# Nanobody against a Geodermatophilaceae acetyltransferase: substitutions at the interface

The chemical problem at this site is its mixture. A short stretch of greasy strand lies beside histidines, arginines and acids, with a proline and a tyrosine in the loops nearby. A binder has to bury nonpolar side chains against the first without stranding polar or charged ones against the rest. The target is an acetyltransferase from Geodermatophilaceae, and the sequence used may be a single domain of it. The binder is a nanobody, a single antibody domain that makes contact mostly through three loops, CDR1 to CDR3.

All structures and outcomes here were computed by a structure prediction model; none has been tested at the bench, so whether any of these designs binds is unknown.

Residues are numbered sequentially along each chain as shown.

Target sequence: MEITVVDVPERGRFEIRDGERVVGLASYHVHEGVMTLPHTEIDPTMGGRGLGTQLVATVLTAARERGLHVLPYCSFIRKYLVDHPEQLDLVADADRPTFGLAPAHS

Starting nanobody: QVQLQESGGGLVQPGGSLRLSCAASGSVSSISEMGWYRQPPGKQREWVATITKDGNLIYADSVKGRFAISRDNAKNTVYLQMNDLKPEDTAVYYCNALLGLDDSWGQGTQVTVSS

Here is the predicted structure of the unmutated complex.
């Protein structure tokens, strides 16, 4: 198994691949400093191998490196953010209530 | 897998309105998101709006407040209501559907905003 995560901006998605085979994706749209994340999918035959976590981690790292805030419409990504609260600064304070995420400092 | 047919394009004056339709057929129950893109003359294709299976409505900033995406599940059809049209909205509009790990595109419908 040769797992890589590749940004495919011409298709508006990150792909997670096993060799040349696409086995998952995270769709995105980038506009004015924001990466909107509507959907994440892993091939059901590849489940239970941490591929979704690896894909999301890479996507969020890319958003941070590009200076983007994220809008996590995808529930898979919201669950990842709940489990990794150190990444919550990627979601602007004003947007966190929309997605049910913990407020910034209280 | 999924076939997409756009309609509703045409010529309209600035400030006018058009409603685009995208009828989906085939394996439509597995579509996770549908959206509209446009390609202005001499420019690259750009994203306009997305509707997810869960009903989230997401817009590019350039059309927010003027365009509205919606869905009729009984007809497997997604609409783009375009209001307050400007010459900058002139483009070929394409419908897109994401099905599993693949996407499908329609052939496009021309929208021209000119006085």
């Amino acid at each position: 198994m040769e797992i890589t995560v590749v940004d495919v901006p011409e298709r508006g998605r990150f792909e997670i691949r096993d060799g040349e085979r696409v086995v998952g994706l995270a769709s995105y749209h980038v506009h004015e400093g924001v990466m909107t994340l509507p959907h994440t999918e892993i091939d059901p035959t590849m489940g239970g191998r941490g591929l979704g976590t690896q894909l999301v981690a890479t996507v969020l790292t890319a958003a941070r490196e590009r200076g983007l805030h994220v809008l996590p419409y995808c529930s898979f990504i919201r669950k990842y953010l709940v489990d990794h609260p150190e990444q919550l600064d990627l979601v602007a304070d004003a947007d966190r209530p929309t997605f049910g995420l913990a407020p910034a400092h209280s | 897998q999924v076939q997409l047919q756009e309609s509703g394009g045409g010529l309209v004056q600035p400030g006018g309105s058009l409603r685009l339709s995208c009828a989906a057929s085939g394996s439509v129950s597995s579509i996770s998101e549908m959206g509209w893109y446009r390609q202005p003359p001499g420019k690259q294709r750009e994203w306009v709006a997305t509707i997810t299976k869960d009903g989230n409505l997401i817009y590019a900033d350039s059309v927010k407040g003027r365009f509205a995406i919606s869905r009729d599940n009984a007809k497997n059809t997604v609409y783009l209501q375009m209001n307050d049209l400007k010459p900058e909205d002139t483009a070929v509009y394409y419908c897109n559907a994401l099905l599993g790990l693949d996407d499908s595109w329609g052939q496009g419908t021309q929208v021209t905003v000119s006085s």

## The starting interface

In the starting model, CDR3 covered the greasy strand. Binder L101 packed against target V22, V23, G24, L25 and E41, and its backbone hydrogen-bonded to R13. Binder L98 packed on L25, and D103 formed a salt bridge with R11.

CDR1 and CDR2 handled the more polar side. Binder S32 packed on target H39, while E33 hydrogen-bonded to S27 and packed on P38. T50 hydrogen-bonded to H29, I58 packed on T36, P38 and Y73, and N56 packed on Y73. From the framework, W47 packed on H29. D61 met H31 but also sat close to E32, which carries the same charge.

Each candidate below was built on the parent, meaning the best design up to that point.

## L101Y

The first candidate replaced L101, the CDR3 leucine at the centre of the greasy patch, with tyrosine. The leucine's side chain lay against V22, V23, G24, L25 and E41.

Once L101Y was adopted, the binder was predicted to bind the target much more loosely, and the parent stayed as it was. The model did not settle on a reliable placement for Y101, so its contacts can't be described. A likely reason is that tyrosine, larger and carrying a polar hydroxyl, suited the space filled by leucine poorly.

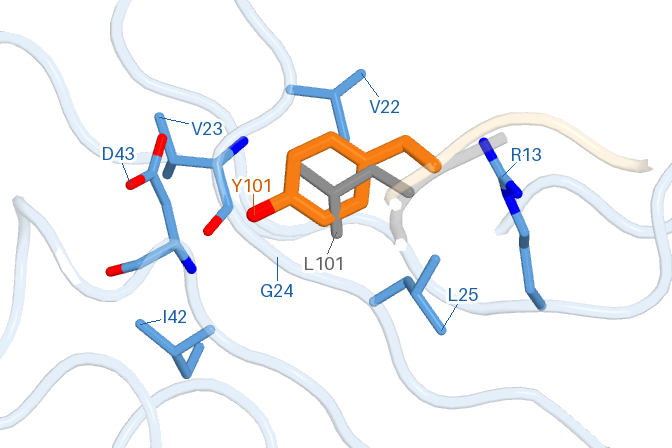
L101Y in close-up, with the old side chain gray, the new one orange and target residues, including V22, V23 and L25, blue. In every panel, a dashed line is a polar contact in that particular model; the text counts only contacts that most of the models share.

## L98H/D102W

Two CDR3 substitutions came together. L98 had packed on target L25; D102 had only grazed R11 and R13.

Predicted call on L98H/D102W: reduces binding. The parent was kept. H98 made only glancing contact with R11, R13, L25 and S27, and W102 did little more than brush R13. Elsewhere, binder E33 gained a hydrogen bond to H29 but lost its packing on P38, L101 added contact with D43, and D103 packed on R11. Trading a nonpolar side chain for a more polar one beside L25 may have contributed, but the pair does not show which substitution did the harm.

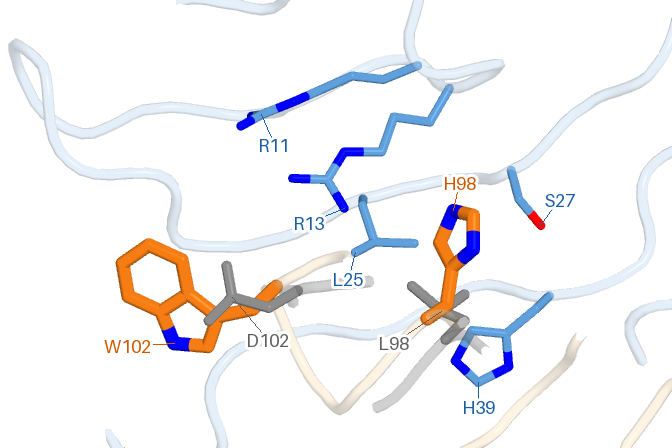
L98H and D102W in close-up, with target R11, R13, L25, S27 and H39.

## S32L

In CDR1, S32 was replaced by leucine. The serine had packed on target H39.

Under S32L, the interface with the target was predicted to become weaker, so the parent was unchanged. L32 still packed on H39, and L98 now reached that histidine too. The losses were at neighbouring positions: binder E33 gave up its hydrogen bond to S27 and its packing on P38, and the backbone of D61 no longer hydrogen-bonded to H31. Perhaps the bulkier leucine disturbed its polar surroundings while bringing no polar contact of its own.

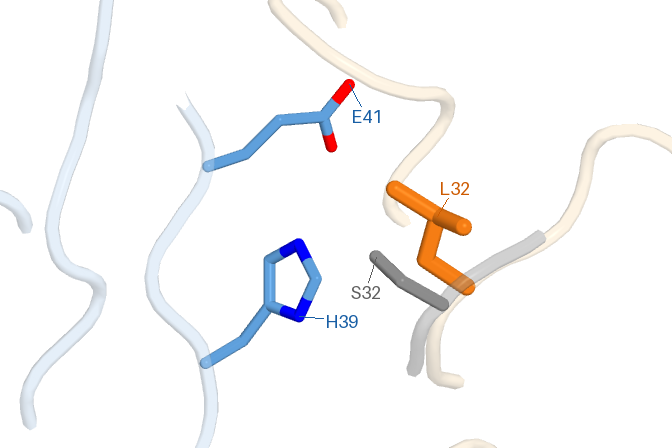
S32L in close-up, with target H39 and E41.

## G100N/L101G

This candidate changed two adjacent CDR3 residues. G100 had lightly touched target L25 and E41, while L101 held its place over the greasy strand.

G100N/L101G against the target: strongly unfavorable, by prediction. The parent remained in place. Neither new residue had a dependable modelled position, so there are no new contacts to compare. Glycine has no side chain to fill the space left by L101, which is a plausible cause, though this candidate alone could not clear G100N of blame.

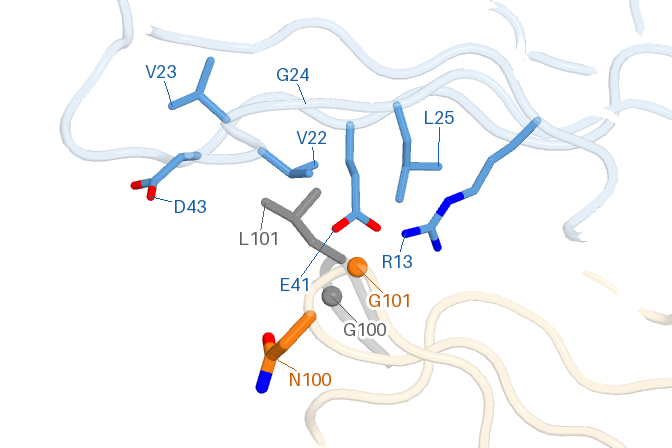
G100N and L101G in close-up, with target residues including R13, V22, V23, L25 and E41.

## E33S/I58F

One substitution fell in CDR1 and one in CDR2. Binder E33 had hydrogen-bonded to S27 and packed on P38; I58 had packed on T36, P38 and Y73.

Once E33S/I58F was adopted, the binder was predicted to bind much more loosely, and the parent was retained. The model left both S33 and F58 without a trustworthy placement. Phenylalanine is larger than isoleucine and may not have fitted between P38 and Y73, but the two effects cannot be separated.

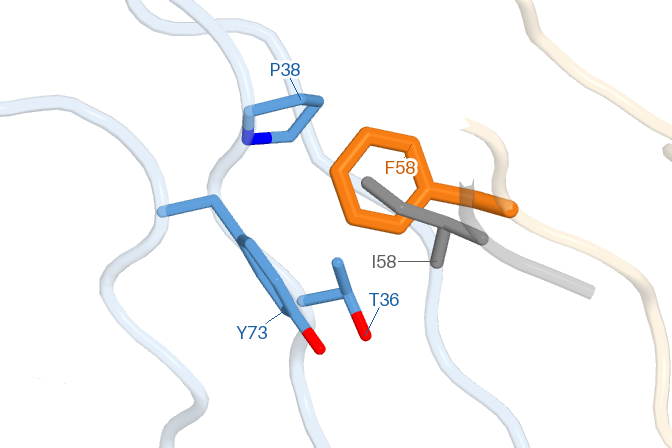
I58F in close-up, with target T36, P38 and Y73.

## E33T

Here E33 alone was changed, to threonine. As before, the glutamate had a hydrogen bond to target S27 and packed on P38.

Predicted call on E33T: enhances binding. The candidate became the new parent, carrying T33 forward. T33 packed on H39, and L98 now reached H39 as well as L25. Binder D61 lost its backbone hydrogen bond to H31 and its packing there, so the gain was not simply a matter of more contacts. One possible reason is that glutamate had placed a negative charge at the interface with no positive partner, whereas threonine is neutral.

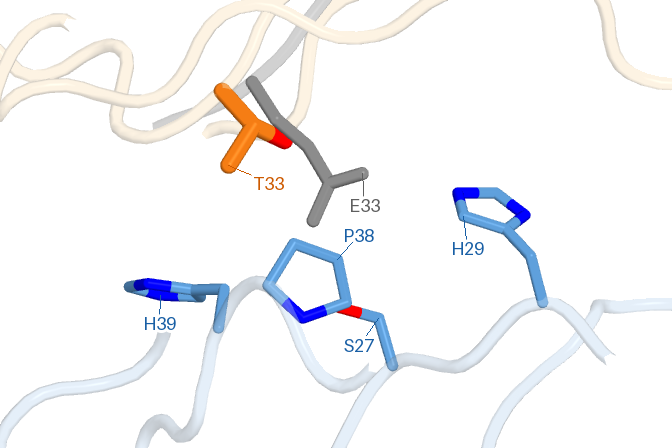
E33T in close-up, with target S27, H29, P38 and H39.

## D54E

On the T33 parent, the CDR2 residue D54 was lengthened to glutamate. D54 had no lasting contact with the target.

Under D54E, the interface with the target was predicted to become neither stronger nor weaker, and the parent stayed. E54 found no lasting contact either. The substitution kept the negative charge and added a little length, so a neutral result fits a side chain that met nothing before or after.

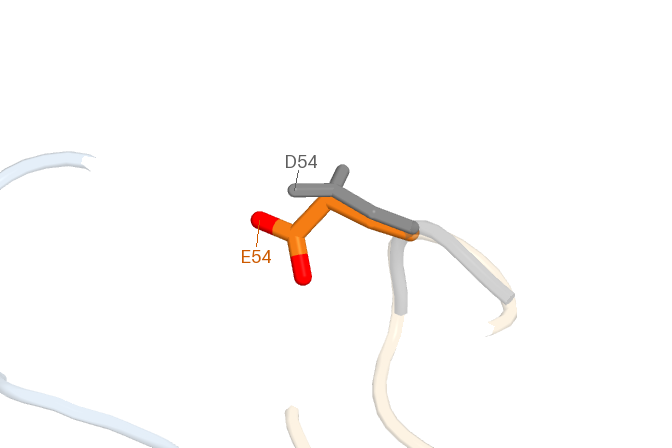
D54E in close-up; no target residue lies close enough to be drawn.

## S32G

Position 32 came up again, this time with glycine. In the T33 parent, S32 both packed on target H39 and hydrogen-bonded to it.

S32G against the target: unfavorable, by prediction. The parent was not replaced. G32 made no lasting contact, D61 lost a hydrogen bond to H31, and L101 lost its packing on V22. The simplest inference is that removing the side chain gave up a small polar contact with H39.

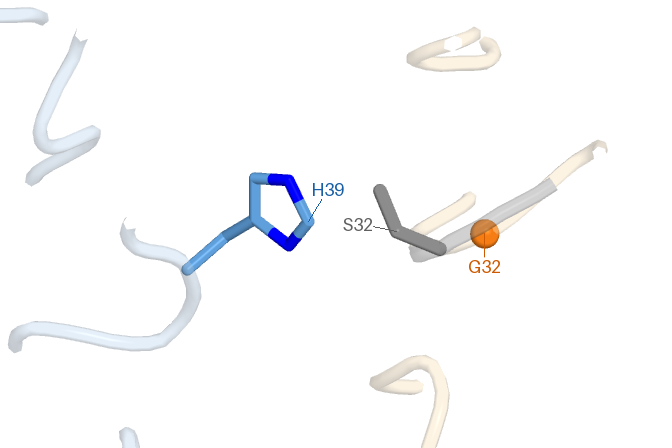
S32G in close-up, with target H39.

## S32G/D54E

The two preceding substitutions were then combined on the same parent. S32 had both its contacts with target H39; D54 had none.

Once S32G/D54E was adopted, the binder was predicted to bind the target more loosely, and the parent was kept. G32 again touched nothing lasting, and E54 only skimmed S75. Binder L98 lost its packing on L25, and L101 lost V22 while gaining D43. Since S32G alone was also unfavorable and D54E alone was neutral, the missing serine is the likelier source of the loss.

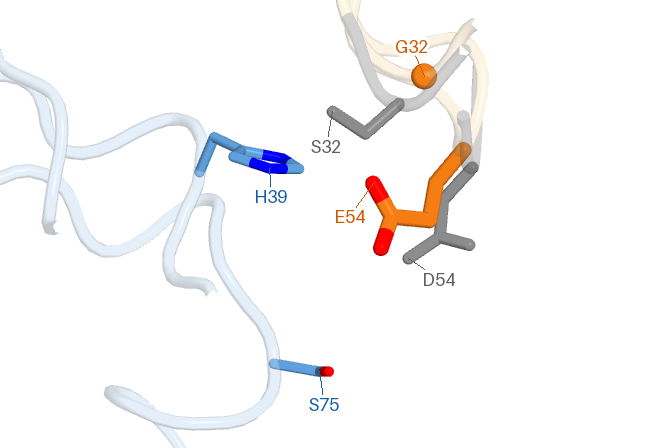
S32G and D54E in close-up, with target H39 and S75.

## L98H

This candidate tested histidine at position 98 without a partner. In the T33 parent, L98 packed on target L25 and H39.

Predicted call on L98H: reduces binding. The parent held. H98 kept H39 but no longer packed on L25. Binder S32 lost both its contacts with H39, D61 lost its packing on E32, and L101 gained D43. Histidine is more polar than leucine and probably a poorer match for L25. The result also shows that L98H could be harmful without D102W, although on a different parent from the earlier pair.

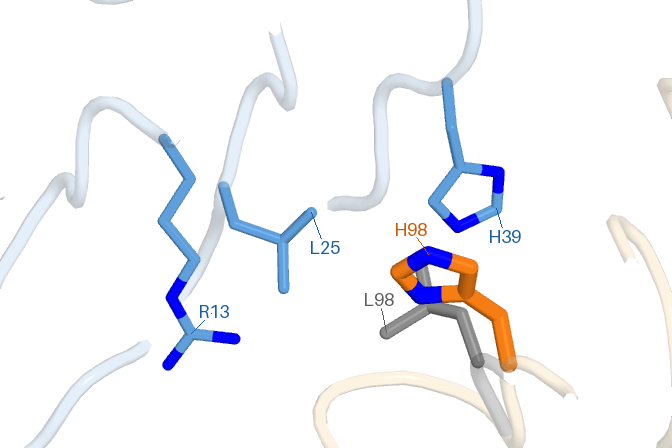
L98H in close-up, with target R13, L25 and H39.

## L98P

Proline was placed at the same position, where L98 packed on target L25 and H39.

Under L98P, the interface with the target was predicted to become much weaker, and the parent carried on. P98 packed on H39 and its backbone hydrogen-bonded there, yet contact with L25 was gone. T33 gained a hydrogen bond to H39 and D61 packed on H31, while S32 lost H39 and D61 lost E32. Proline is nonpolar but short and rigid, which may explain why it failed to replace leucine against L25.

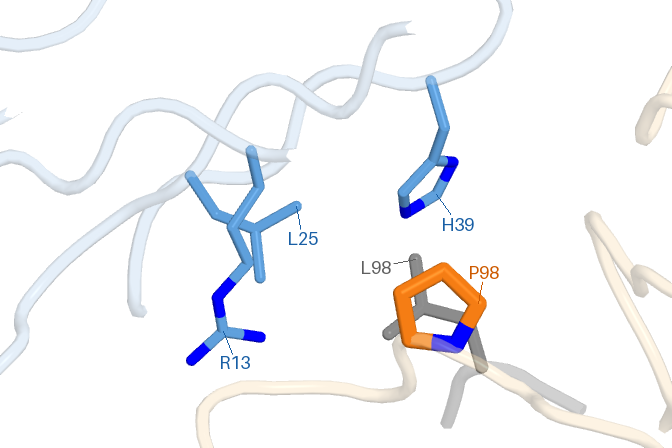
L98P in close-up, with target R13, L25 and H39.

## S32G/L101R

This pair removed the serine side chain at 32 and put a positive charge at 101. S32 had packed on and hydrogen-bonded to target H39; L101 had covered V22, V23, G24, L25 and E41.

S32G/L101R against the target: strongly unfavorable, by prediction. The parent was untouched. No credible position was modelled for either new residue. A charged arginine is an unlikely match for the valines and leucine, even with E41 nearby. S32G had been unfavorable alone, but by less, so L101R may have added to the damage.

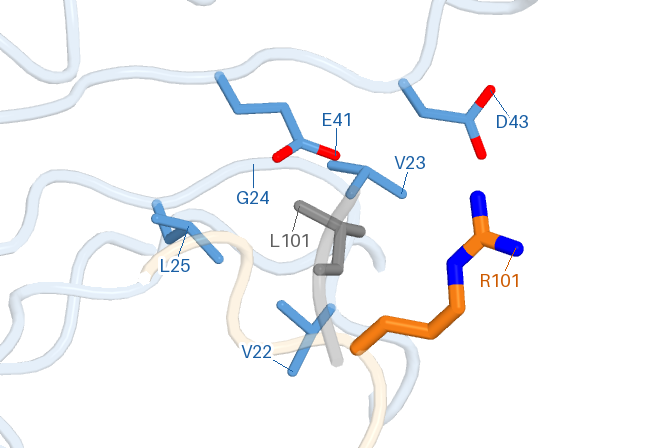
L101R in close-up, with target residues including V22, V23, L25, E41 and D43.

## G100N

G100N now appeared without a change at 101. G100 had only lightly touched target L25 and E41.

Once G100N was adopted, the binder was predicted to bind the target more tightly. It became the new parent, now carrying T33 and N100. N100 itself made no lasting contact. Instead, S32 exchanged its hydrogen bond to H39 for one to E41, N56 hydrogen-bonded to the backbone of Y73, and D102 formed a salt bridge with R11. T50 lost its hydrogen bond to H29, and I58 lost T36. The benefit therefore looks indirect, and the contacts don't show how N100 produced it.

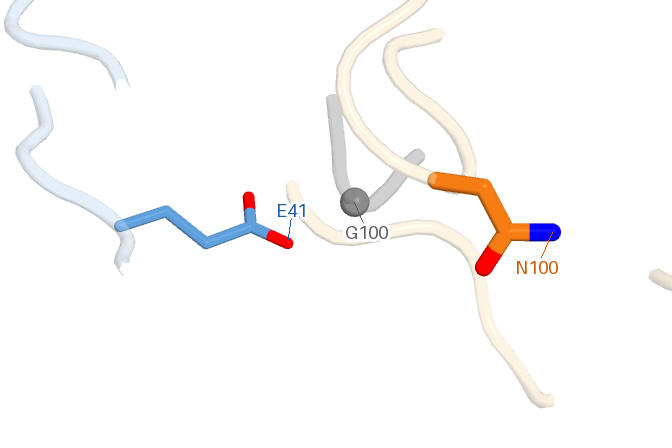
G100N in close-up, with target E41.

## T52Y/L101N

On the new parent, T52 in CDR2 became tyrosine and L101 became asparagine. T52 had slight contact with target P38; L101 kept its usual place over the strand.

Predicted call on T52Y/L101N: strongly reduces binding. The parent was retained. The model offered no dependable pose for Y52 or N101. Asparagine is polar and would be expected to suit the V22, V23 and L25 surface poorly, but T52Y could also have contributed.

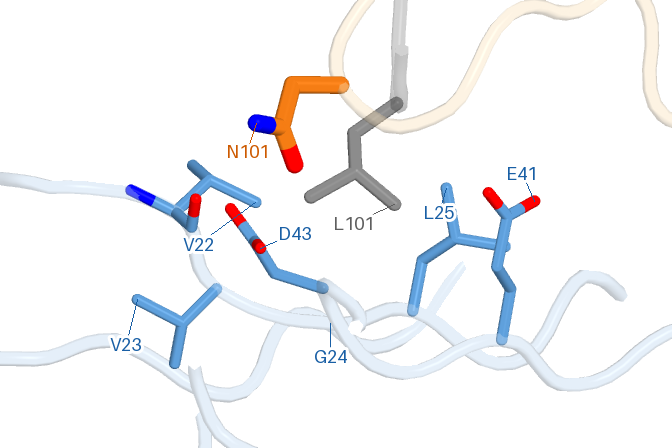
L101N laid onto the earlier design's pose, with target residues including V22, V23, L25 and E41.

## S32R/L98W

Two larger side chains were introduced together. S32 packed on target H39 and hydrogen-bonded to E41; L98 packed on L25.

Under S32R/L98W, the interface with the target was predicted to become much weaker, so the parent did not change. R32 packed on H39 but lost the hydrogen bond to E41. W98 packed on R13, L25, S27 and H39, a broader set than leucine had reached. T33 gained a hydrogen bond to H39 and I58 regained T36, while N56 lost its bond to Y73. The backbone of L101 switched its hydrogen bond from R13 to E41, and its side chain lost V22. Added bulk may have displaced L101, showing that more contact at one position need not help the whole.

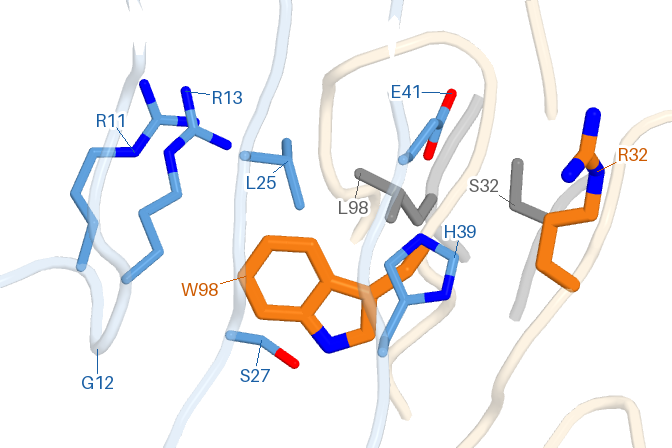
S32R and L98W in close-up, with target residues including R13, L25, H39 and E41.

## T52V/L98I

This candidate made two conservative-looking changes. T52 had slight contact with target P38, and L98 packed on L25.

T52V/L98I against the target: strongly unfavorable, by prediction. The parent stood. V52 lightly touched P38 and H39; I98 made only slight contact with L25 and E41. L101 gained D43. Isoleucine is as greasy as leucine but branches differently, so shape may matter at 98. The contacts don't fully account for so large a loss, nor do they separate the two substitutions.

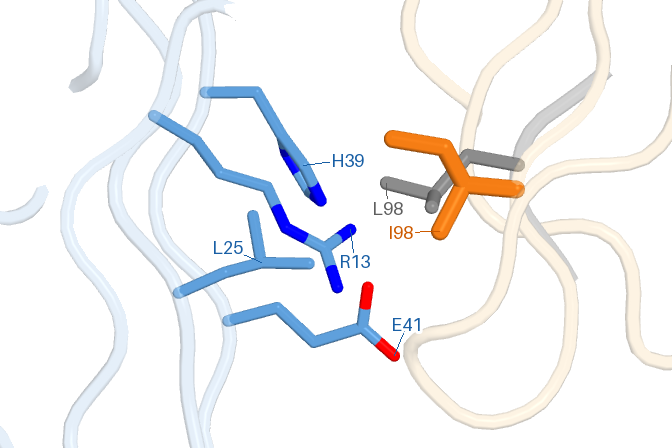
L98I in close-up, with target R13, L25, H39 and E41.

## D54E/D102I

D54E returned, now paired with D102I on the parent carrying T33 and N100. D54 had no lasting contact; D102 had a salt bridge with target R11.

Once D54E/D102I was adopted, the binder was predicted to bind the target more tightly, and both substitutions were carried forward. E54 hydrogen-bonded to S75, both to its side chain and to its backbone, and D61 gained a hydrogen bond to H31. I102 made no lasting contact, so the salt bridge was given up. Glutamate's extra length may have helped it reach S75, but the share owed to each substitution is unknown.

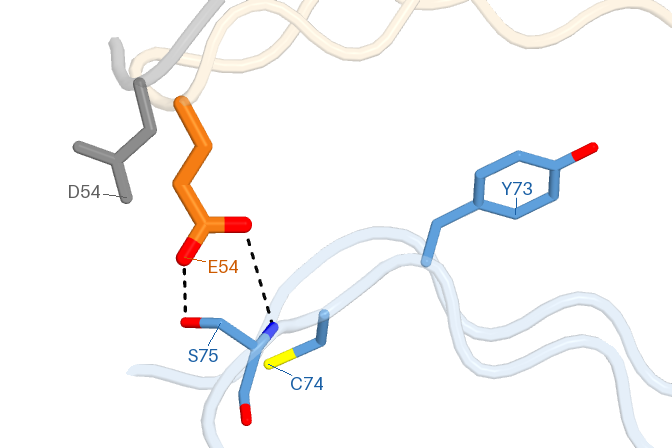
D54E in close-up, with target Y73, C74 and S75.

## The best design

The last candidate was the best overall. It carries E33T, G100N, D54E and D102I, and was predicted to bind far better than the starting nanobody, with a confidently modelled interface.

Final nanobody: QVQLQESGGGLVQPGGSLRLSCAASGSVSSISTMGWYRQPPGKQREWVATITKEGNLIYADSVKGRFAISRDNAKNTVYLQMNDLKPEDTAVYYCNALLNLIDSWGQGTQVTVSS

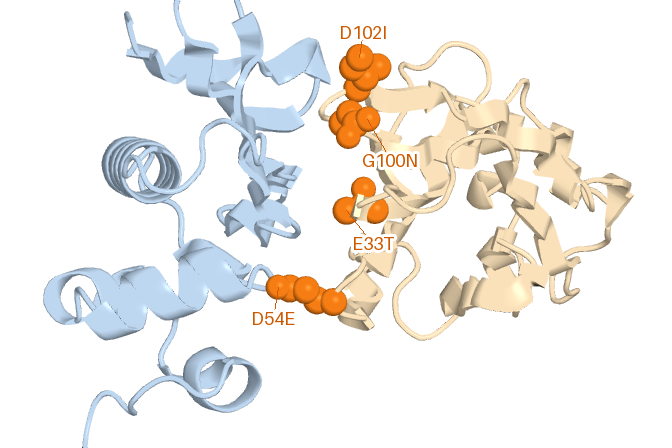
The whole final complex, with the target pale blue, the binder pale orange and the side chains that differ from the start shown as orange spheres.

## What this target wants from a binder

The predictions favor a leucine at binder position 101, against target V22, V23, G24, L25 and E41. Tyrosine alone was strongly unfavorable there, and glycine, arginine and asparagine each appeared in strongly unfavorable pairs. Position 98 also favors leucine, packed on L25. Histidine and proline lost that packing and weakened the prediction; tryptophan kept it and isoleucine nearly lost it, both in pairs that fared badly. Greasiness or contact area alone is therefore not enough.

Beside target H39 and E41, position 32 favors a small polar side chain. Serine did better than glycine or leucine, while arginine was tried only alongside L98W. Next to it, threonine was preferred to glutamate at 33; serine there remains unresolved because it was paired with I58F.

Around the edge, N56 and I58 meet Y73, with I58 also on P38, and there is no good evidence for enlarging I58. E54 can reach S75, but D54E was neutral when tried alone on an earlier parent. N100 helped without touching the target, and I102 was acceptable only as part of a favorable pair. In the final model, D103 forms a salt bridge with R13, so an acid facing the arginines remains reasonable. D61 still lies near E32, a like-charge pairing that no candidate addressed.

The predictions thus favor keeping the two CDR3 leucines, placing small neutral residues near H39, and seeking polar contacts at the rim. They advise against polar, charged or bulky replacements at the greasy centre.